# A minibinder against a nuclear transport factor 2 family protein

The surface we are looking at is a helix with the strands and loops around it, on a nuclear transport factor 2 family protein from Flavobacteriaceae. It offers a patch of aromatic and aliphatic side chains, bordered by polar and charged ones. A 64-residue minibinder covers it.

Here is the target: MNPKKVLAKKYFIAFHNGNINEVHSYLTEDCMVQYGIEKPIKAREFFKQTAVMISTLKFETRNFYTSPNSNKVLVDFSYTTPNTEKDTSKTIDAIDIISFDRNNKIKNITVIPNQ

And here is the starting binder: NKREDFRKFRDFSEEKQIELFKKVVPDEEEAIKNKHYLFGYFYFGVNLIDKKIKDDVFKKVKKL

A model of the two together, with the target as the first chain:
């Protein structure tokens, strides 16, 4: 199996479970996250901003895609928001594009929600 | 617009973000909770933050 695909799966499981120290073990020190069209920020800052609310989401991972010699893995997934007094639960499809450096560390994560 | 206010808010330090929320929700634990709710709203569409609290924080952001 492509080692980047295995690493992407491990990252996503760690992220999904809220294991933040493990998440950072897969990343470069200067890893960037770009959420949708927003300006990229340091991954450490993004996870700090979002970890609490990520724990309220339910994730379904459908597939991981890559090609030979690619430094990228695409993750096809969805997340489901909780029911609240203000809104009903909804499920959003999304794609993560996970980019690796030459040492098989994640250097960039682009999140593309279908919204 | 609200998205631009959010972008400006996002660029502040966490300490400043909490400080701004404390001007609207004086209890620190509630201020921190509502800061998280704001990020959940704009990134994920989780609707937990009170509209008045969000609007009041953004009013303060606009003055900066």
């Amino acid at each position: 199996m492509n080692p980047k695909k295995v690493l992407a799966k491990k990252y996503f499981i760690a992220f999904h479970n809220g294991n933040i120290n493990e998440v950072h073990s897969y990343l470069t020190e200067d890893c960037m996250v770009q959420y949708g069209i927003e300006k990229p920020i340091k991954a450490r800052e993004f996870f700090k901003q979002t970890a609490v609310m990520i724990s309220t989401l339910k994730f379904e991972t459908r597939n991981f895609y890559t090609s030979p010699n690619s430094n990228k893995v695409l993750v096809d997934f969805s997340y489901t928001t909780p029911n609240t007094e203000k809104d009903t639960s909804k499920t959003i499809d999304a794609i993560d594009i996970i980019s690796f450096d030459r040492n098989n560390k994640i250097k960039n994560i682009t999140v593309i929600p279908n919204q | 617009n609200k998205r631009e206010d959010f972008r400006k808010f996002r660029d502040f330090s966490e300490e400043k973000q909490i400080e701004l929320f404390k001007k609207v929700v004086p209890d620190e634990e509630e201020a921190i909770k509502n800061k998280h709710y704001l990020f959940g709203y704009f990134y994920f569409g989780v609707n937990l933050i009170d509209k008045k609290i969000k609007d009041d924080v953004f009013k303060k952001v606009k003055k900066l």

Every structure and outcome here comes from computation, so a ranking reflects predicted binding, not a measurement.

At the start, the binder's third helix lays Y43 and F44 against the target's Y35 and neighboring hydrophobic residues. The loop that follows runs past the target's T81, P82 and T84, while the first two helices bring charged side chains to the target's E38 and K48. Each step makes a change to the best design so far, which we call the parent.

## 1. G45D

We begin with G45D, which ranks far worse. In the parent, this glycine sits just past the third helix and makes a backbone hydrogen bond to the target's K90. The variant has no reliable placement on the target. Glycine allows backbone angles that other residues resist, so aspartate may strain or crowd the turn. We keep the glycine.

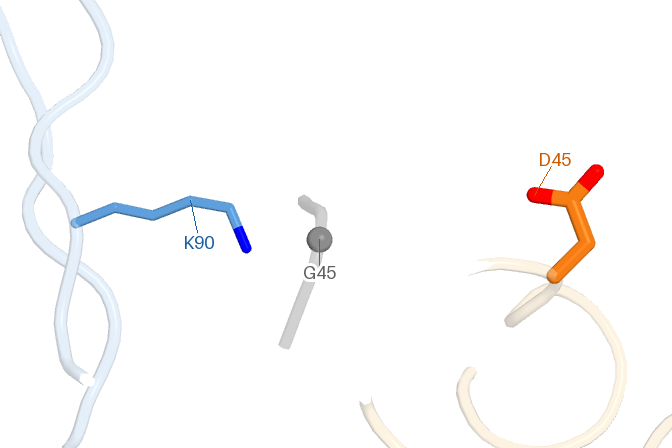
G45D overlaid on the parent's pose near target K90, with the old side chain in gray, the new one in orange and target residues in blue. The close-ups each come from a single predicted structure, whose polar contacts are dashed; the description keeps to bonds found in a majority of the models.

## 2. D50E

Further along the loop, D50E also ranks far worse and is dropped. The binder's D50 only grazes the target's K86, yet one extra methylene leaves the binding mode uncertain. So light a contact hardly explains that. Perhaps the short aspartate helps shape the binder's own loop.

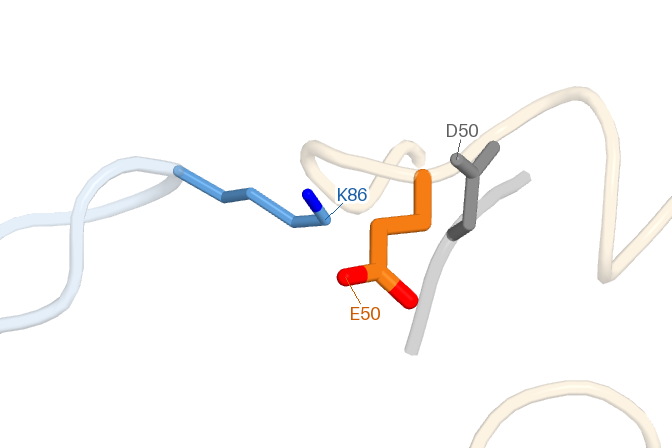
D50E overlaid on the parent's pose, beside target K86.

## 3. D50N

With D50N, the design falls far below the parent. Asparagine keeps aspartate's size and removes the charge near the target's K86, and again no dependable complex emerges. Since neither charge alone nor size alone suffices, the position seems to need both. D50 stays.

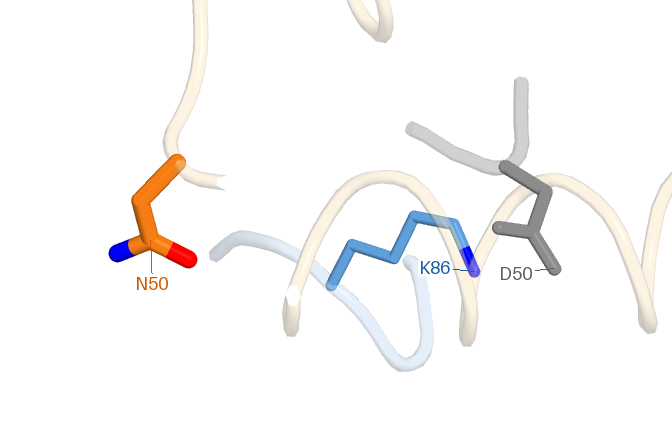
D50N superimposed on the parent's pose, with target K86.

## 4. F39L

F39L, in the third helix, ranks worse. Leucine still rests against the target's Q49, as phenylalanine does. Elsewhere, the binder's R10 leaves the target's I41 and gains a hydrogen bond to the backbone of Q49. The smaller side chain probably covers this part of the helix less well, and we leave it behind.

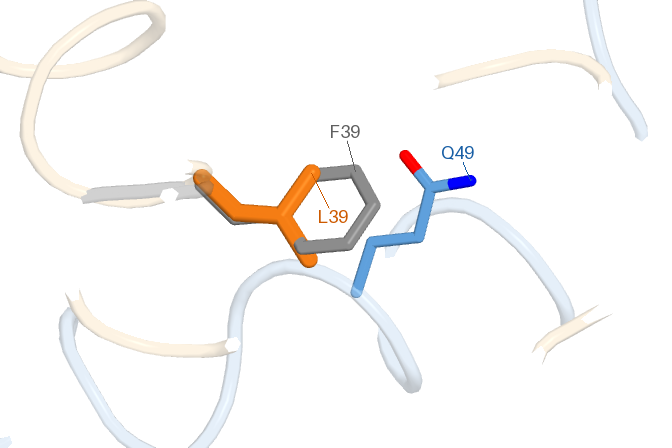
F39L next to target Q49.

## 5. F39W

At the same position, F39W ranks better. Tryptophan keeps the contact with the target's Q49 and reaches its I41 and T50 too, so the broad ring plausibly fills space that phenylalanine and leucine leave open.

The neighbors adjust. The binder's K35 now hydrogen-bonds to Q49, and its H36 moves onto Q49 from the target's V52 and M53. The binder's F42 settles against the target's E38, where R7 loses its packing contact. The W39 design becomes the parent.

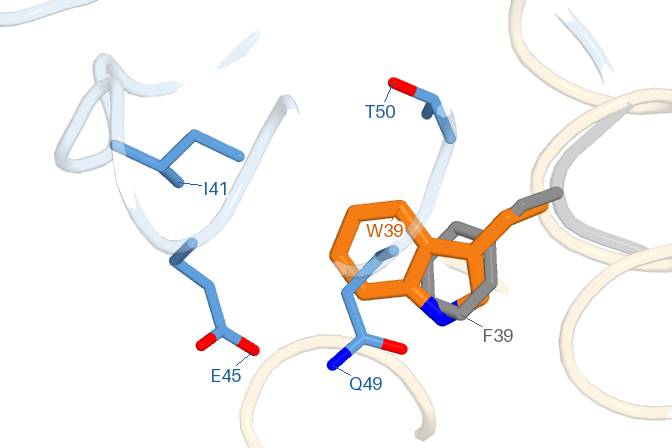
F39W among target I41, E45, Q49 and T50.

## 6. F42L

F42L ranks far worse than this parent. The phenylalanine, also in the third helix, lies against the target's E38, whereas leucine finds no lasting contact. The binder's H36 also comes away from the target's Q49. Leucine may lack the reach and flat face needed to cover the glutamate side chain, so F42 remains.

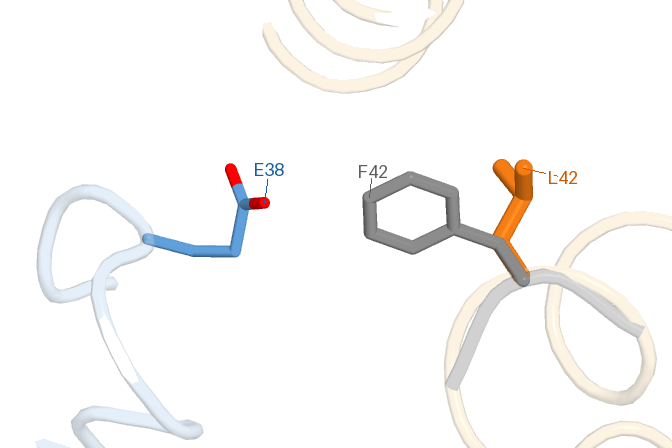
F42L alongside target E38.

## 7. D50E

Now D50E is made with W39 present, and it ranks far worse. The aspartate's light touch on the target's K86 again gives way to an unresolved binding mode. The tryptophan does not appear to compensate, and we retain D50.

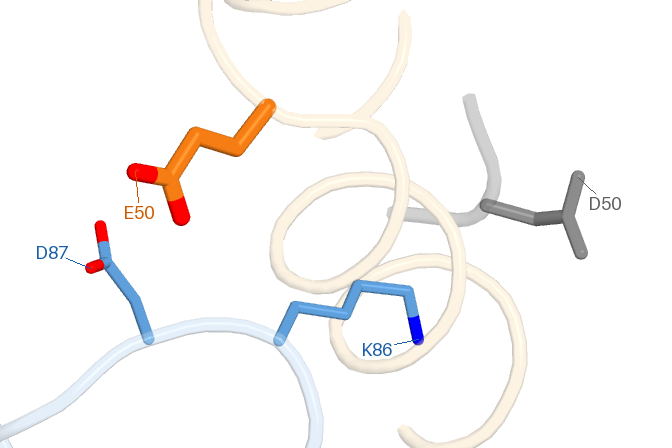
D50E laid onto the parent's pose, near target K86 and D87.

## 8. Y37F

For Y37F, the ranking is about the same. Both rings sit against the target's M53 from the third helix. Methionine's flexible, sulfur-containing side chain suits an aromatic partner, and the tyrosine hydroxyl seems to add little. The parent keeps Y37.

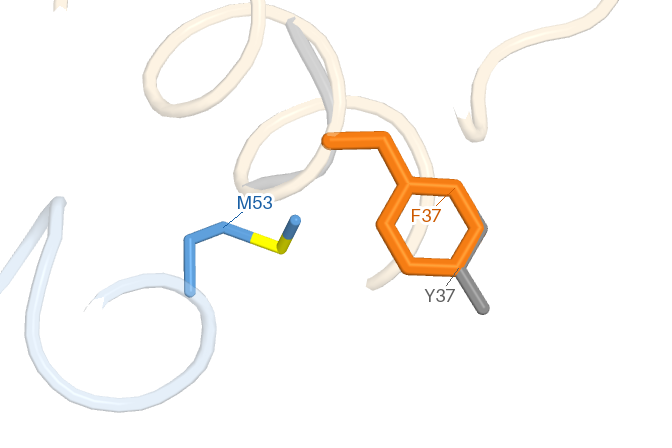
Y37F against target M53.

## 9. Y43K

Y43K ranks worse. Lysine preserves this helix position's backbone hydrogen bond and side-chain contact with the target's Y35. It gives up the target's F46 and forms a salt bridge with its E38.

Meanwhile the binder's R7 and F42 lose their hold on E38. Its H36 shifts from the target's Q49 to V52, and its Q17 and W39 gain hydrogen bonds to Q49. The new salt bridge may merely displace an existing one, at the price of aromatic packing. We stay with tyrosine.

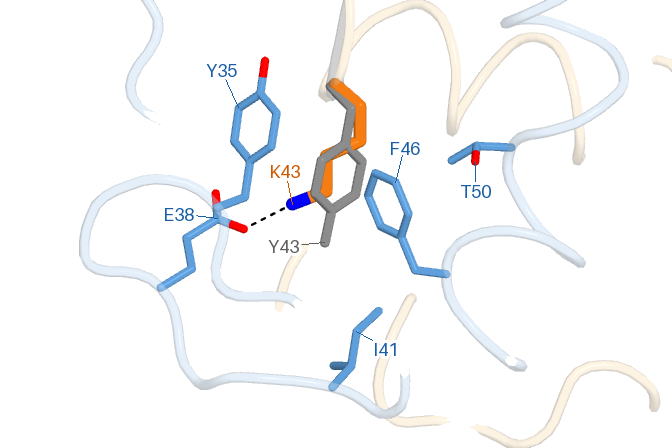
Y43K surrounded by target Y35, E38, I41, F46 and T50.

## 10. H36Q

H36Q leaves the ranking essentially unchanged. Histidine leans on the target's Q49, while glutamine leans on V52, a turn further along the target's helix. The two contacts look like an even trade, and the parent stands.

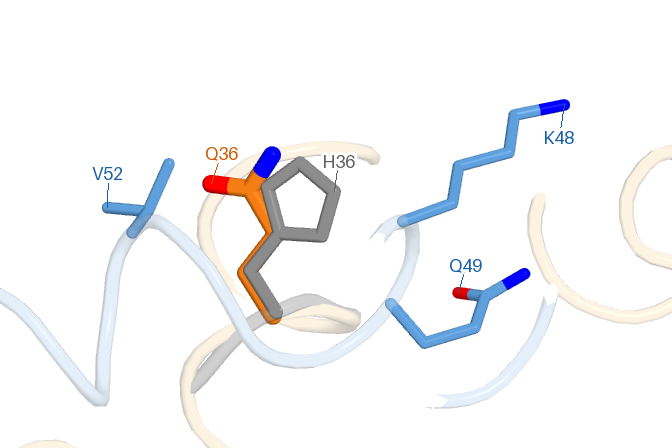
H36Q near target K48, Q49 and V52.

## 11. H36N

The change H36N ranks far worse. Where histidine meets the target's Q49, we now have no trustworthy complex to inspect. Asparagine is shorter than histidine or glutamine and is less comfortable in a helix. Either difference could matter, though the contacts cannot tell us which. H36 is kept.

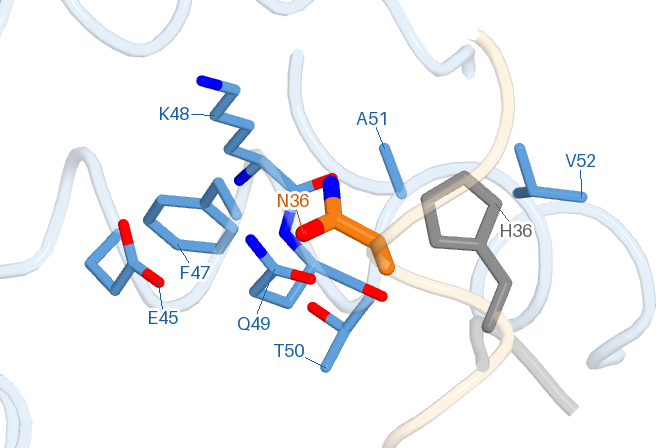
H36N overlaid on the parent's pose, with target E45, F47, K48, Q49, T50, A51 and V52.

## 12. R3K

Moving to the first helix, R3K ranks better. Arginine forms a salt bridge with the target's E38, while lysine has no persistent contact with the target at all. The contacts do not explain the gain, though they suggest that this particular bridge is dispensable. K3 joins W39 in the new parent.

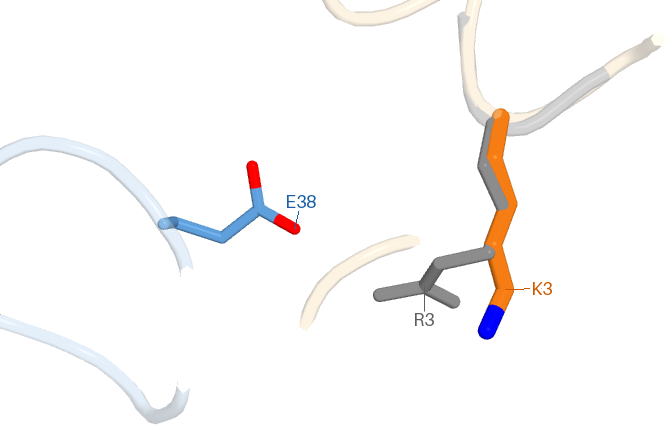
R3K with target E38.

## 13. E14M

In the second helix, E14M ranks far worse. The glutamate makes a salt bridge with the target's K48 and a hydrogen bond to its Q49. Methionine has similar reach but cannot replace that polar chemistry, and the variant has no convincing docked position. This edge of the site appears to need the carboxylate, which we keep.

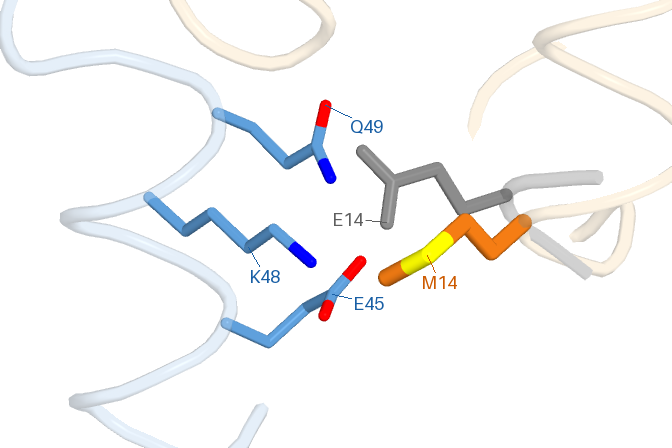
E14M laid onto the parent's pose, near target E45, K48 and Q49.

## 14. W39F

W39F restores the original phenylalanine, now with K3 present, and ranks worse. The smaller ring holds the target's Q49 but lets go of I41 and T50. The binder's R10 and D11 lose salt bridges to the target's E38 and K39, respectively, and the binder's K35 loses its hydrogen bond to Q49.

Packing returns between the binder's R7 and the target's E38, and between the binder's H36 and the target's V52 and M53, but apparently does not make up the loss. Tryptophan is favored in both backgrounds and stays.

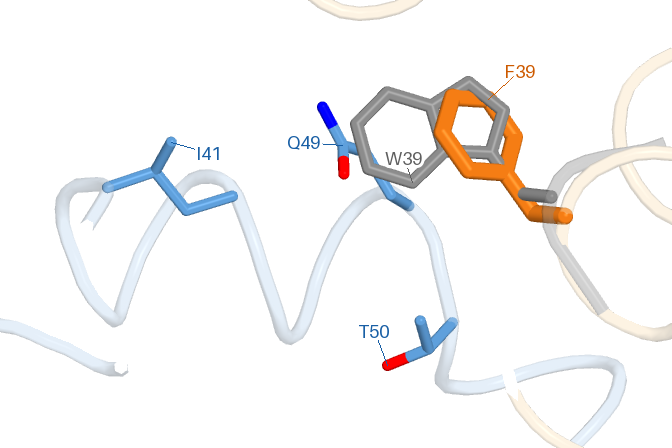
W39F beside target I41, Q49 and T50.

## 15. N47G

Back in the loop, N47G ranks about level with the parent. Removing the side chain removes contacts with the target's K86 and D87, while the backbone hydrogen bond to its T84 survives. That suggests the backbone does the useful work here. We continue with N47.

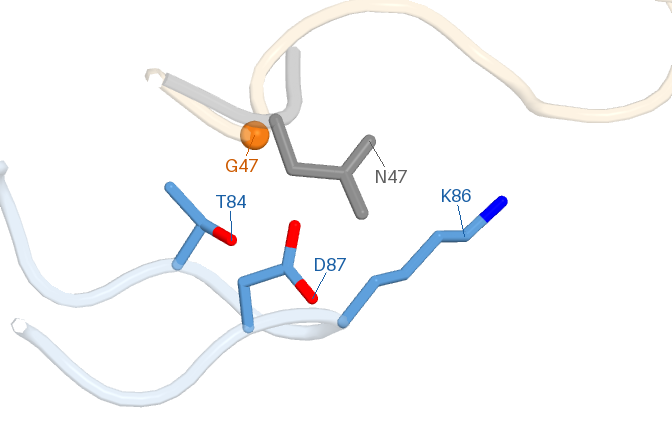
N47G with target T84, K86 and D87.

## 16. L48M

Next door, L48M makes no appreciable difference to the ranking. Leucine touches the target's M53 and T84, and methionine keeps both while extending to T56. Either hydrophobic side chain seems adequate, and the added contact brings no evident benefit. The change is not carried forward.

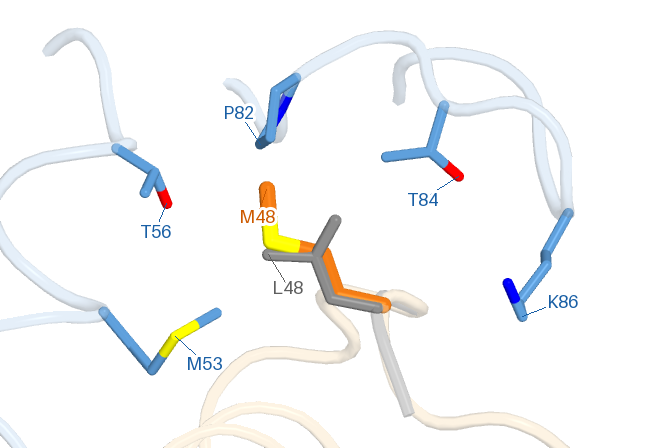
L48M among target M53, T56, P82, T84 and K86.

## 17. F42L

F42L, this time with K3 present, ranks worse. Once more, phenylalanine lies against the target's E38 and leucine fails to stay in touch. The penalty is smaller than in step 6, but it supports the same reading, that the ring provides useful coverage. We keep F42.

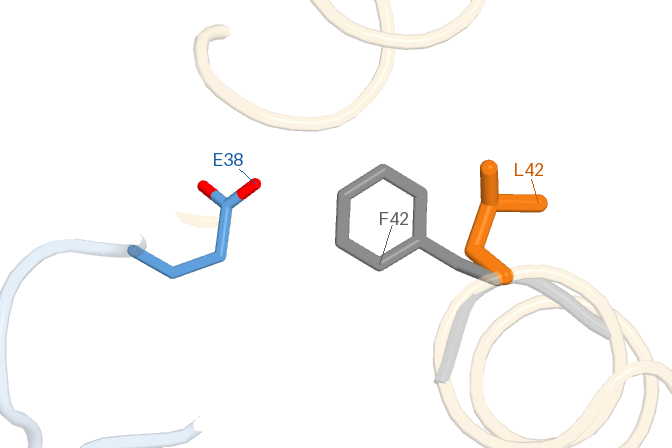
F42L shown with target E38.

## 18. R10H

R10H, in the first helix, ranks far worse. Arginine's salt bridge to the target's E38 disappears, and the shorter, mostly neutral histidine rests on the target's I41. The binder's E14 also ends up close to the target's E45, pairing like charges. The lost attraction and the new repulsion could both contribute, and R10 is retained.

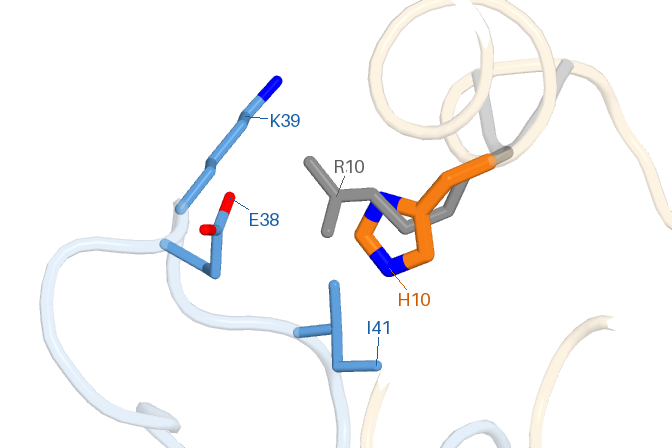
R10H near target E38, K39 and I41.

## What this target wants

The best design is the one from step 12, which carries F39W and R3K. It ranks better than the start, and its interface is predicted with confidence.

Its sequence is: NKKEDFRKFRDFSEEKQIELFKKVVPDEEEAIKNKHYLWGYFYFGVNLIDKKIKDDVFKKVKKL

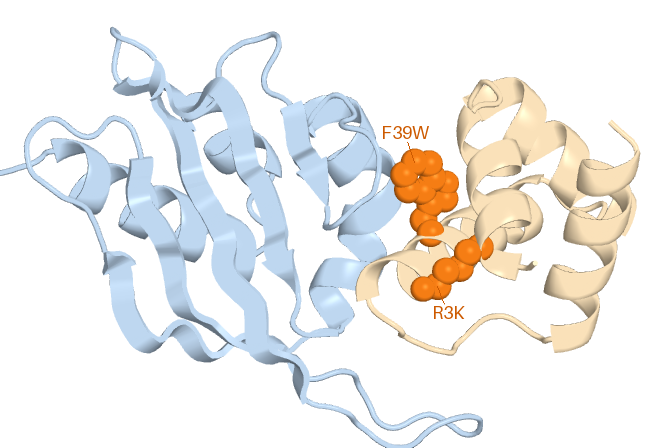
The final complex, with the target in pale blue, the binder in pale orange and the side chains that differ from the start as orange spheres.

The predictions favor an aromatic third helix on the binder: tryptophan at 39 across the target's I41, Q49 and T50, phenylalanine at 42 against E38, and tyrosine at 43 against Y35 and F46. The binder's F44 lies in the target's hydrophobic patch, including I54, L57 and Y79, and its V46 meets M53, T81 and P82. Neither is varied here, so their importance is inferred from the structure alone.

Around this center, the predictions favor complementary charges, with the binder's R10 facing the target's E38 and the binder's E14 facing K48 and Q49. At binder position 3 they prefer lysine to arginine, although it makes no stable contact. In the binder's loop, they favor keeping G45 and D50.

There is some freedom at binder positions 36, 37, 47 and 48, which accept glutamine, phenylalanine, glycine and methionine, respectively. What the predictions discourage is shrinking the rings at 39 or 42, trading the ring at 43 for lysine, removing the charge at 10 or 14, and making the seemingly mild swaps to asparagine at 36 or to glutamate or asparagine at 50.